Minibinder design against a phage gp6-like head-tail connector protein from Sporomusaceae

Target sequence: MAILTDQEAADLLNYESAEEMPGKVTSIFLPAVNEYLKSATGKDWGTTTETYTAIDPVAKMAAGILLARWFEGTEEVGKATGLGITGLIAQLGAKYQQELQA

Starting binder: SEEYSEEEFEEFEEIADRMVEEGIDEAEEAAEAGVLSEAQARRFKERAEIARVLIRELIERERRAAQ

Predicted structure:
């Protein structure tokens, strides 16, 4: 149950395959990213349900920015999107509030 | 499943702290820029501190599993 698959994470970090990626990405960073977004927005974006049947592309973008920023240790990741990571998280939070009203 | 040294676990904890601190700083900047309201930024910061605790617990579980 993850927002990004191992291969998606490998692609983002410029590894040819998940097997070449450092194990700390799959064992620590990817679960930590999921937990960060869940806590910040109120929803587990990495777990599908009857009403959340596919992982939200905005959640994948936010998770990817967080992963790259924290793995590589730079704040510059994500600022090129024009929204910054906080804007994406606010967008996810708003989507979840709309789901609760349904 | 991976065996990490105590120094590596401490590094993971520092990364978790940095994740939260950068998010908090960015939320404050977003509020100053008008992208978030002050209430939204305050709520985000409160939730980010909760995330810090939960991520550190995740790291601790991995530390115990390696023993």
């Amino acid at each position: 149950m993850a927002i990004l698959t191992d291969q998606e994470a490998a692609d983002l970090l410029n590894y040819e395959s998940a097997e070449e990626m450092p194990g700390k990405v799959t064992s620590i960073f990817l679960p930590a990213v999921n937990e960060y977004l869940k806590s910040a927005t109120g929803k587990d974006w990495g777990t599908t349900t009857e009403t959340y049947t596919a992982i939200d592309p905005v959640a994948k973008m936010a998770a990817g920015i967080l992963l790259a920023r924290w793995f590589e240790g730079t704040e510059e990741v994500g600022k090129a999107t024009g929204l910054g990571i906080t804007g994406l998280i606010a967008q996810l939070g708003a989507k979840y509030q709309q789901e609760l009203q349904a | 499943s991976e065996e990490y040294s105590e120094e590596e676990f401490e590094e993971f904890e520092e990364i978790a702290d940095r994740m939260v601190e950068e998010g908090i700083d960015e939320a404050e900047e977003a509020a100053e820029a008008g992208v978030l309201s002050e209430a939204q930024a305050r709520r985000f910061k409160e939730r980010a501190e909760i995330a810090r605790v939960l991520i550190r617990e995740l790291i601790e579980r991995e530390r115990r599993a390696a023993q």

All structures and effects described here were computed, and none was measured in an experiment.

The first mutant combined Y4E, F12L and E22Q. Binder Y4 had hydrogen-bonded to target S27 and the K24 backbone, F12 had rested on target K24, I28 and F29, and E22 had lain against target E75. With the parent (the best design so far, initially the starting binder) as the baseline, these mutations sharply lowered predicted affinity. The mutant could not be placed reliably on the target. Removing two aromatic rings may have been costly, but the three effects could not be separated.

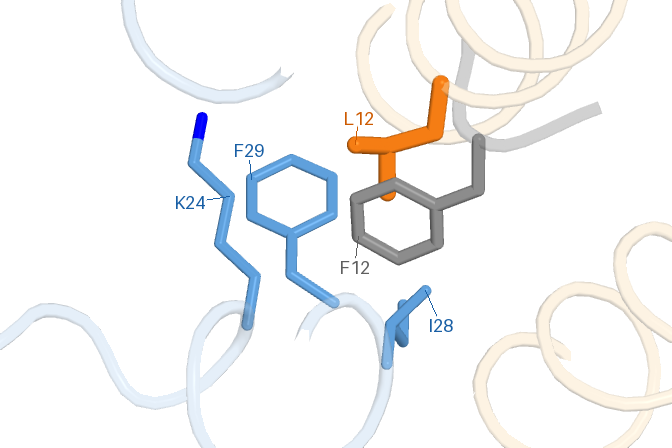
F12L near target K24, I28 and F29, with the old side chain in gray, the new one in orange and target residues in blue. In every panel, a dashed line is a polar contact in that particular model; the discussion ignores those that don't recur across predictions.

A51R replaced a small residue in the binder's second helix that touched target Y36. The mutant probably bound less strongly, according to the prediction. Its position on the target was uncertain, and a long, charged arginine may not have fitted where a methyl group had met the ring.

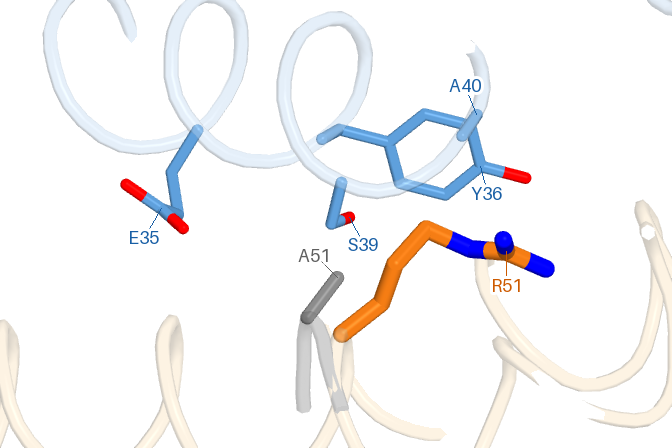
A51R with target E35, Y36, S39 and A40.

R47V changed a second-helix arginine that lay against target S39 and A40 and hydrogen-bonded to the backbone of A40 and T41. Should the binder carry this mutation, its affinity was predicted to fall steeply. No dependable model of the complex emerged. Valine is short and has no side-chain donor, so it presumably could not replace those bonds.

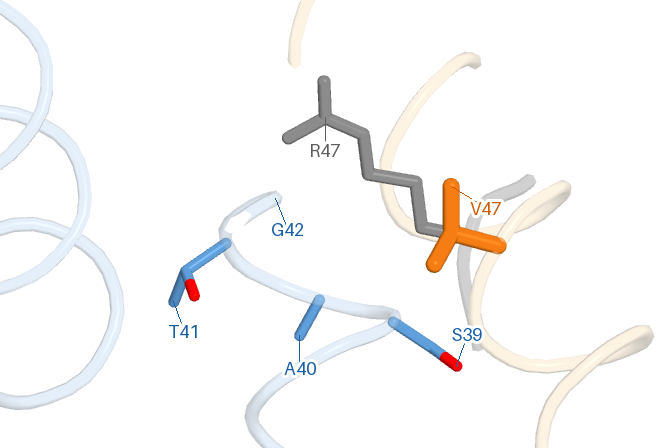
R47V with target S39, A40, T41 and G42.

I59Y altered a second-helix residue that only grazed target I28. This mutation was expected to weaken the complex greatly. The binding geometry became uncertain, and the slight original contact did not explain so large an effect.

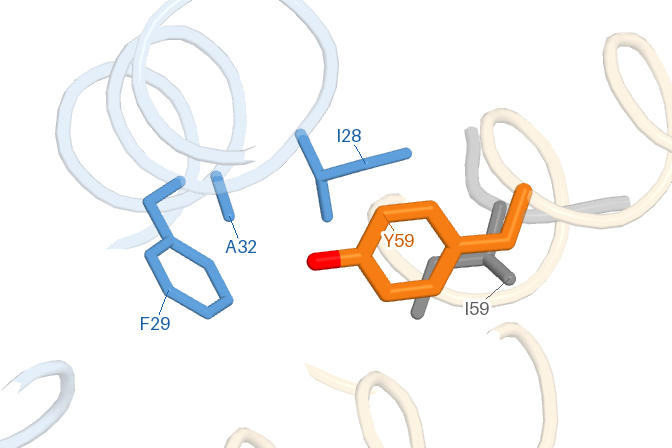
I59Y near target I28, F29 and A32, with the mutant laid onto the parent's pose.

M19T, E22R and G23N came together in the first helix. M19 had contacted target W70, E22 had sat by target E75, and G23 had brushed target Y36 and T86. For this mutant, predicted affinity fell far below the parent's, and no trustworthy placement was found. Lost nonpolar surface at position 19 or crowding at 23 could have contributed, though neither was tested alone.

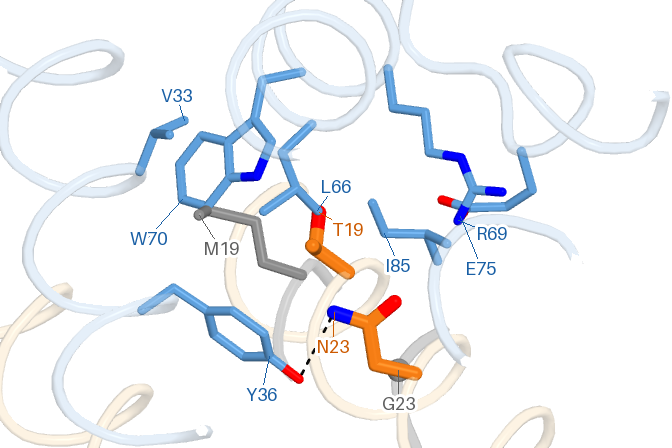
M19T and G23N with target Y36, L66, R69, W70, E75 and I85.

Y4D, F12L and E26D were combined. Y4 and F12 had both engaged the target around K24, while E26 had formed a salt bridge with target R69 and a hydrogen bond to the I85 backbone. Against the parent, the set greatly lowered predicted affinity. The model did not settle on a clear arrangement. Both rings were again gone, and the shorter aspartate may also have reached R69 less easily.

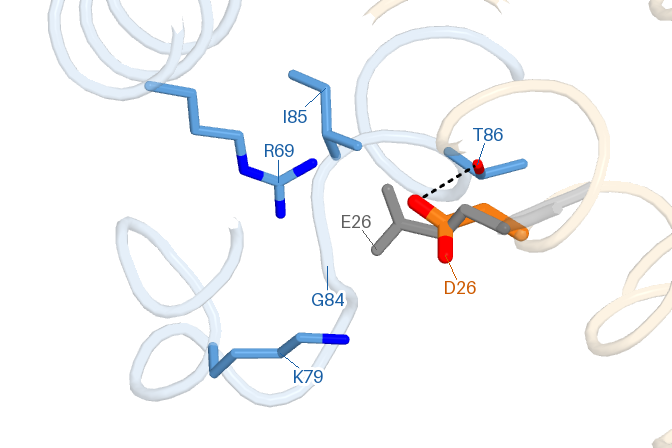
E26D with target R69, K79, G84, I85 and T86.

R47M replaced the arginine that bonded to the backbone of target A40 and T41. By prediction, the mutant probably bound much less strongly, and its placement was unreliable. Methionine keeps much of arginine's length, so this result and R47V together suggested that the charged, hydrogen-bonding tip mattered.

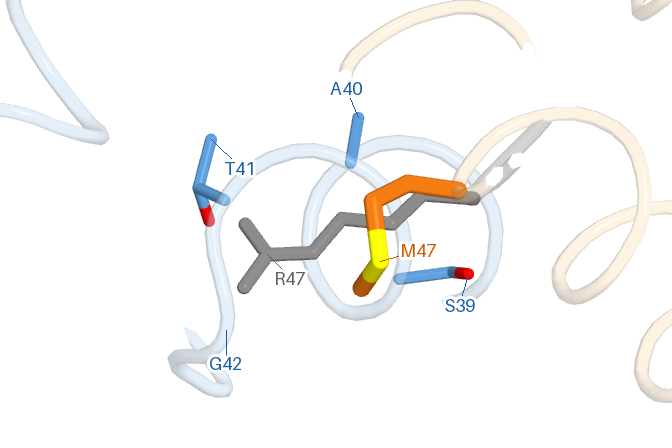
R47M with target S39, A40, T41 and G42.

F44E changed a second-helix ring seated among target Y36, A40 and I89. With glutamate there, affinity was predicted to drop a long way. The complex could not be modelled with confidence, plausibly because a charge is costly to bury in such a nonpolar patch.

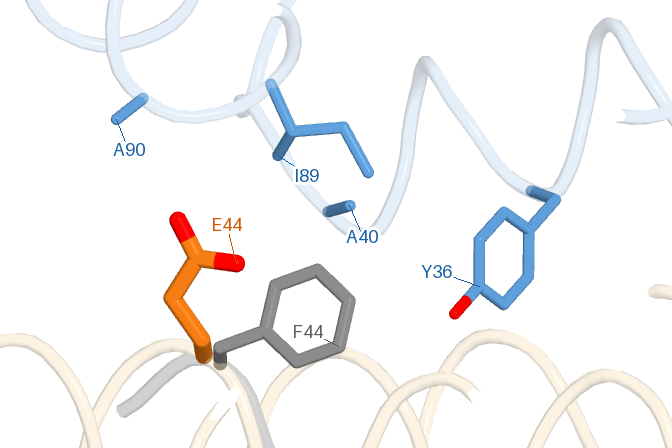
F44E with target Y36, A40, I89 and A90.

The next mutant carried E26K, L36M and L54E. E26 had paired with target R69, binder L36 in the connecting loop had touched target T86, and L54 had leaned on target E35. The combination was expected to weaken the complex. K26 lost the salt bridge and backbone bond and touched target G82, M36 kept T86, and E54 put a negative charge beside target E35. Binder E22 picked up a salt bridge to R69, which apparently did not make up for the other changes.

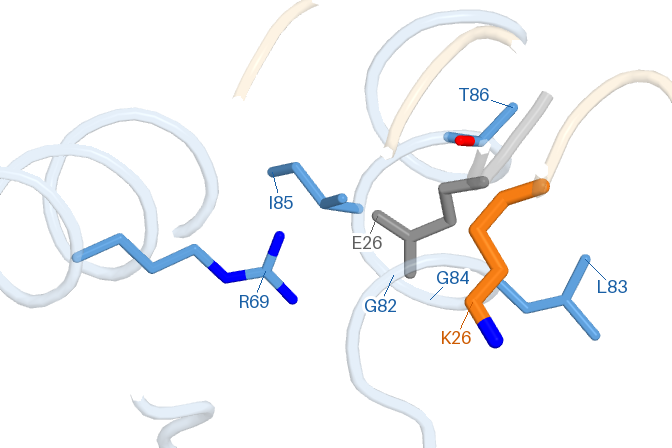
E26K with target R69, G82, L83, G84, I85 and T86.

M19F, E26N and L58M altered residues that had contacted target W70, target R69 and I85, and target I28 and P31, respectively. For this mutant, predicted affinity fell relative to the parent. F19 spread across target Y36, L66, R69 and W70, and M58 added A32, but N26 only touched G82. The lost polar bonds at position 26 may have outweighed the wider packing, although no mutation was isolated.

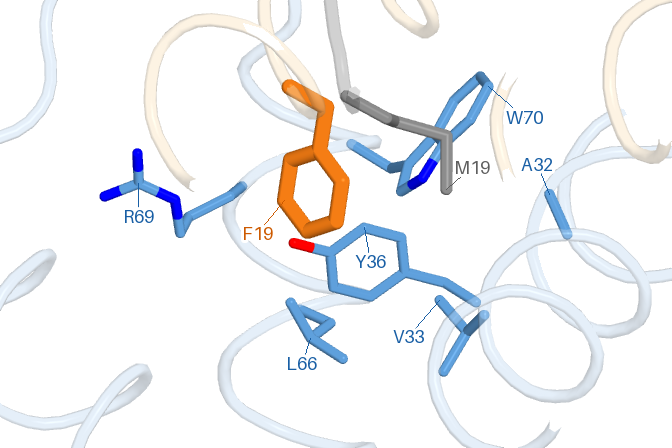
M19F with target A32, V33, Y36, L66, R69 and W70.

E62D shortened a residue late in the second helix that rested on target I28. Relative to the parent, it lowered predicted affinity and left the binder's placement in doubt. Aspartate has one less methylene, so it probably offered I28 less nonpolar surface and brought the charge closer.

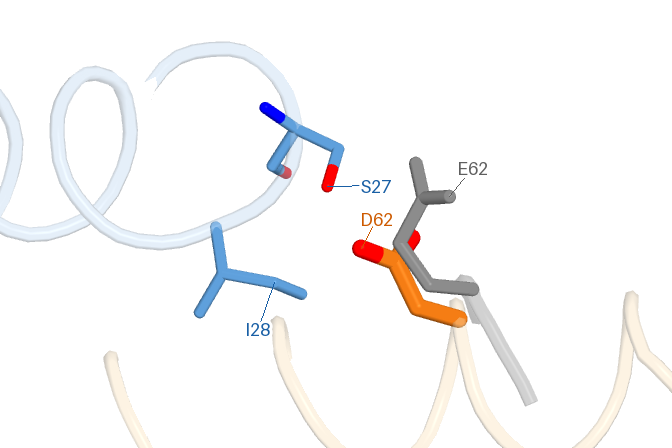
E62D with target S27 and I28.

F44H put a different ring at the position touching target Y36, A40 and I89. The mutant was predicted to bind less strongly. H44 kept only I89, and binder L54 and I55 lost contact with target E35. As with F44E, a smaller and more polar side chain seemed a poor match for this patch.

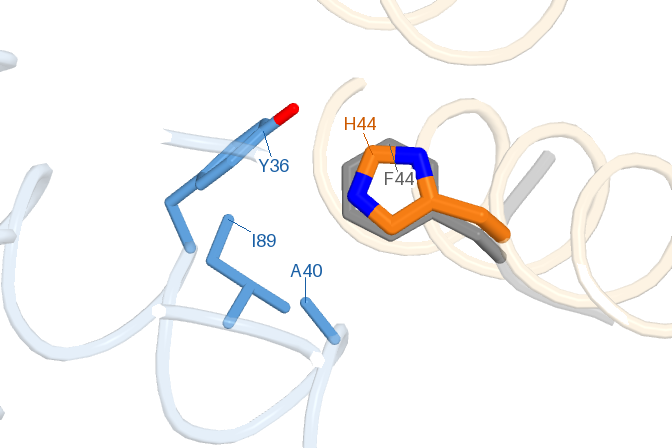
F44H with target Y36, A40 and I89.

E62L removed the charge from the residue lying on target I28. Should the binder carry it, affinity was predicted to hold about steady, so the parent was kept. L62 still touched I28, while binder L58 shifted from I28 to A32 and binder L36 lost target T86. Taken with E62D, this suggested that the position needed some nonpolar surface but not a charge.

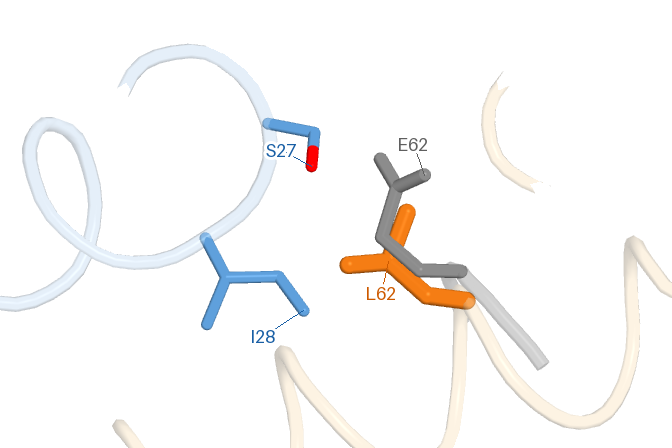
E62L with target S27 and I28.

A48L enlarged a second-helix residue that had no consistent target contact. The mutation was expected to strengthen the complex, and the mutant became the parent. L48 reached target Y36, while binder A51 lost its contact with that ring and R47 lost its bond to the T41 backbone. Leucine probably covered the tyrosine better than the alanines had, enough to offset those losses.

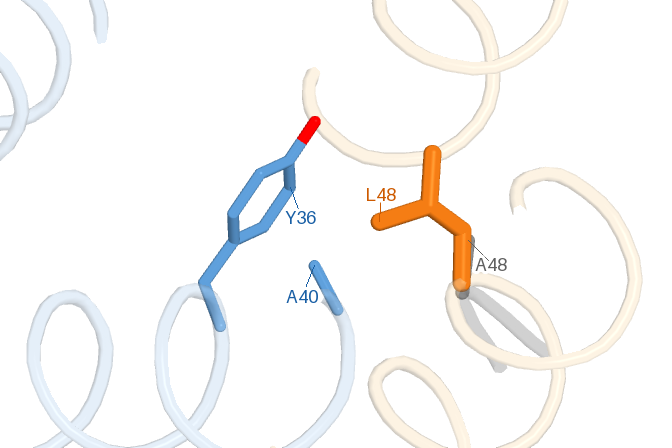
A48L with target Y36 and A40.

L36H changed the binder loop residue that touched target T86. For this mutant, predicted affinity fell below that of the A48L parent. H36 still touched T86, binder E26 regained a bond to the target I85 backbone, and Y4 lost one to the target G23 backbone. These exchanges did not clearly explain the decline.

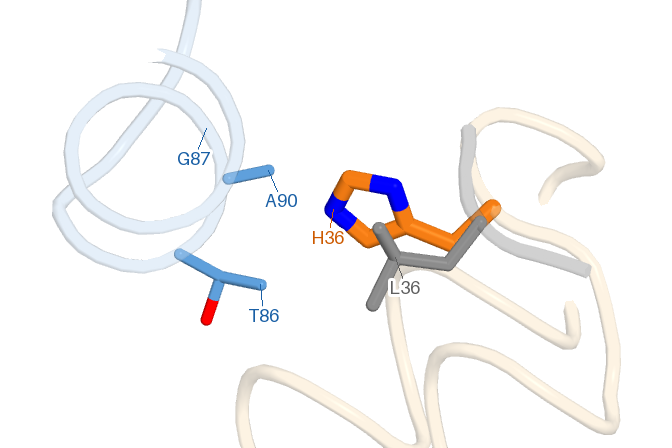
L36H with target T86, G87 and A90.

Y4E was then tested alone. In this parent, the tyrosine near the binder's N terminus lay on target K24 and hydrogen-bonded to S27 and the backbone of G23 and K24. The mutation lowered predicted affinity. E4 made no lasting contact, and binder E2 and R18 lost their contacts with target G23 and G73. The ring probably held this end of the binder down in a way that an acid could not, even with a target lysine available.

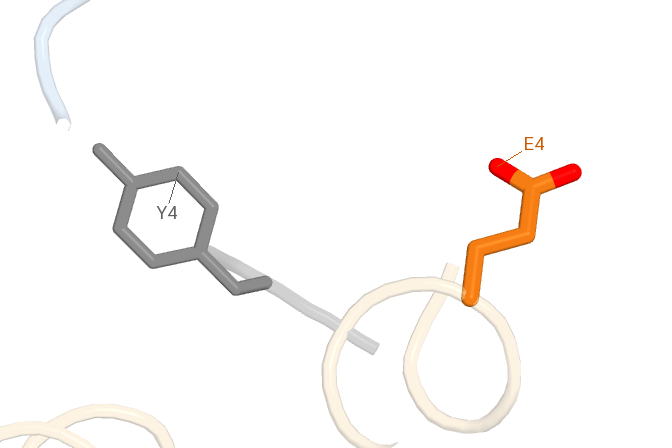
Y4E, with the parent binder laid onto the new pose and no target residue close enough to be drawn.

F12H replaced the first-helix ring that rested on target K24, I28 and F29. In the prediction, the mutant probably bound far less strongly. H12 kept K24 and F29 but lost I28, which binder Y4 now touched, and binder R18 gained a bond to the target G73 backbone. The patch appeared to need a large hydrophobic ring, consistent with both earlier mutants that contained F12L.

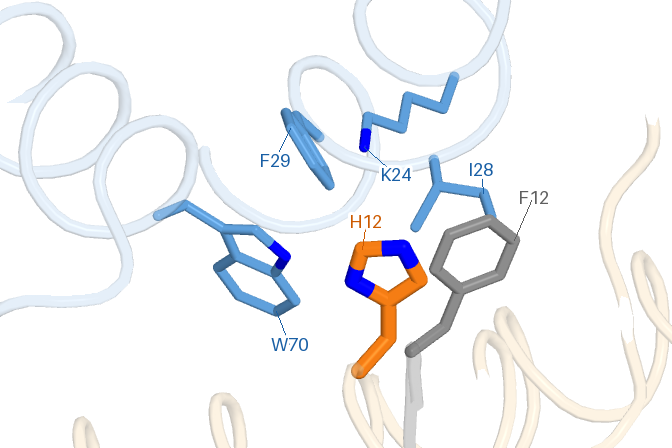
F12H with target K24, I28, F29 and W70.

E22Q on its own neutralized the glutamate that lay against target E75. With this mutation, affinity was predicted to rise, and the mutant became the parent, keeping A48L. Q22 made only light contact with target R69, E75, G78 and K79, and binder E26 gained a contact with G82. The benefit most likely came from relieving repulsion between two acids. In the first mutant, any such benefit had presumably been hidden by the accompanying mutations.

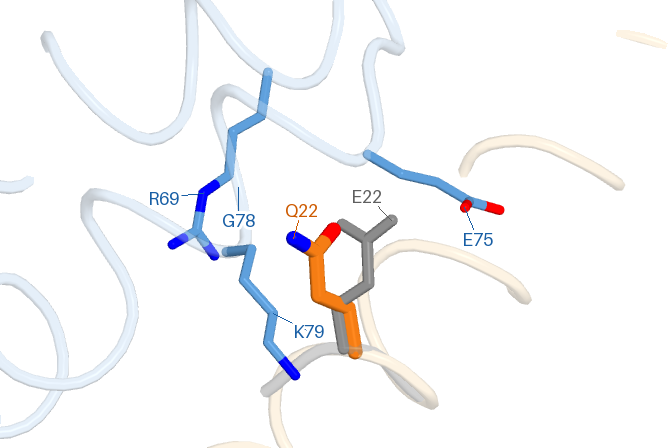
E22Q with target R69, E75, G78 and K79.

E6D, M19I and L58H were combined. E6 had no regular target contact, M19 in this parent touched target L66, R69 and W70, and L58 touched target P31 and A32. The set was expected to strengthen the complex and was kept. D6 stayed clear of the target, I19 traded L66 for Y36, and H58 hydrogen-bonded to the target S27 backbone while still touching P31. Binder V35 also reached target L83, while Y4 lost its bond to S27. The new backbone bond and the repacking at 19 were plausible contributors, but no single mutation could be credited.

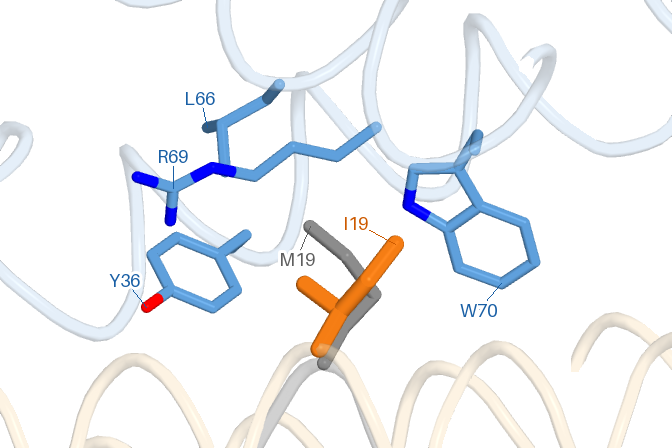
M19I with target Y36, L66, R69 and W70.

This mutant was the best design overall. It carried E6D, M19I, E22Q, A48L and L58H, had a confidently modelled interface, and was predicted to bind far more strongly than the starting binder.

Final binder: SEEYSDEEFEEFEEIADRIVEQGIDEAEEAAEAGVLSEAQARRFKERLEIARVLIREHIERERRAAQ

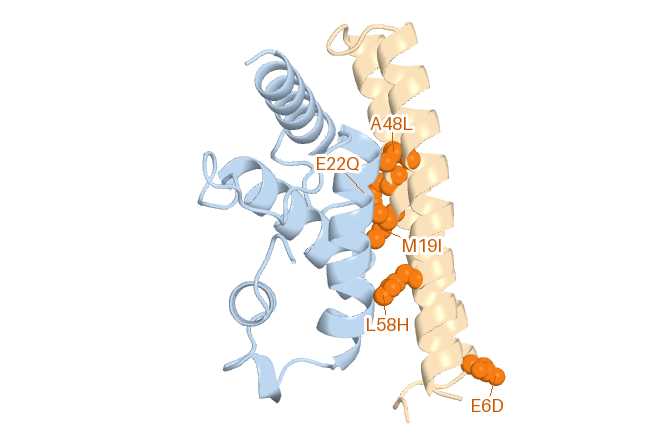
The whole final complex, with the target in pale blue, the binder in pale orange and side chains that differ from the start as orange spheres.

Overall, the predictions favored a binder that covered the target's nonpolar patches with large hydrophobic side chains: F12 on target K24, I28 and F29, F44 by target A40 and I89, and L48 on target Y36. Binder I15, I19 and I55 surrounded target W70, and leucine was preferred to histidine at binder position 36. The favored polar anchors were Y4 and R47, bonded to the target backbone at K24 and A40, and a neutral Q22 beside target E75. E26 paired with target R69 and H58 bonded to the S27 backbone, though these positions, like 19, were only varied alongside others. Position 62 accepted glutamate or leucine but fared worse with aspartate.

The predictions argued against polar replacements at 12 and 44, an acid at 4, and valine or methionine at 47. They also disfavored arginine at 51, tyrosine at 59 and an acid facing target E75, a caution that may extend to target E35.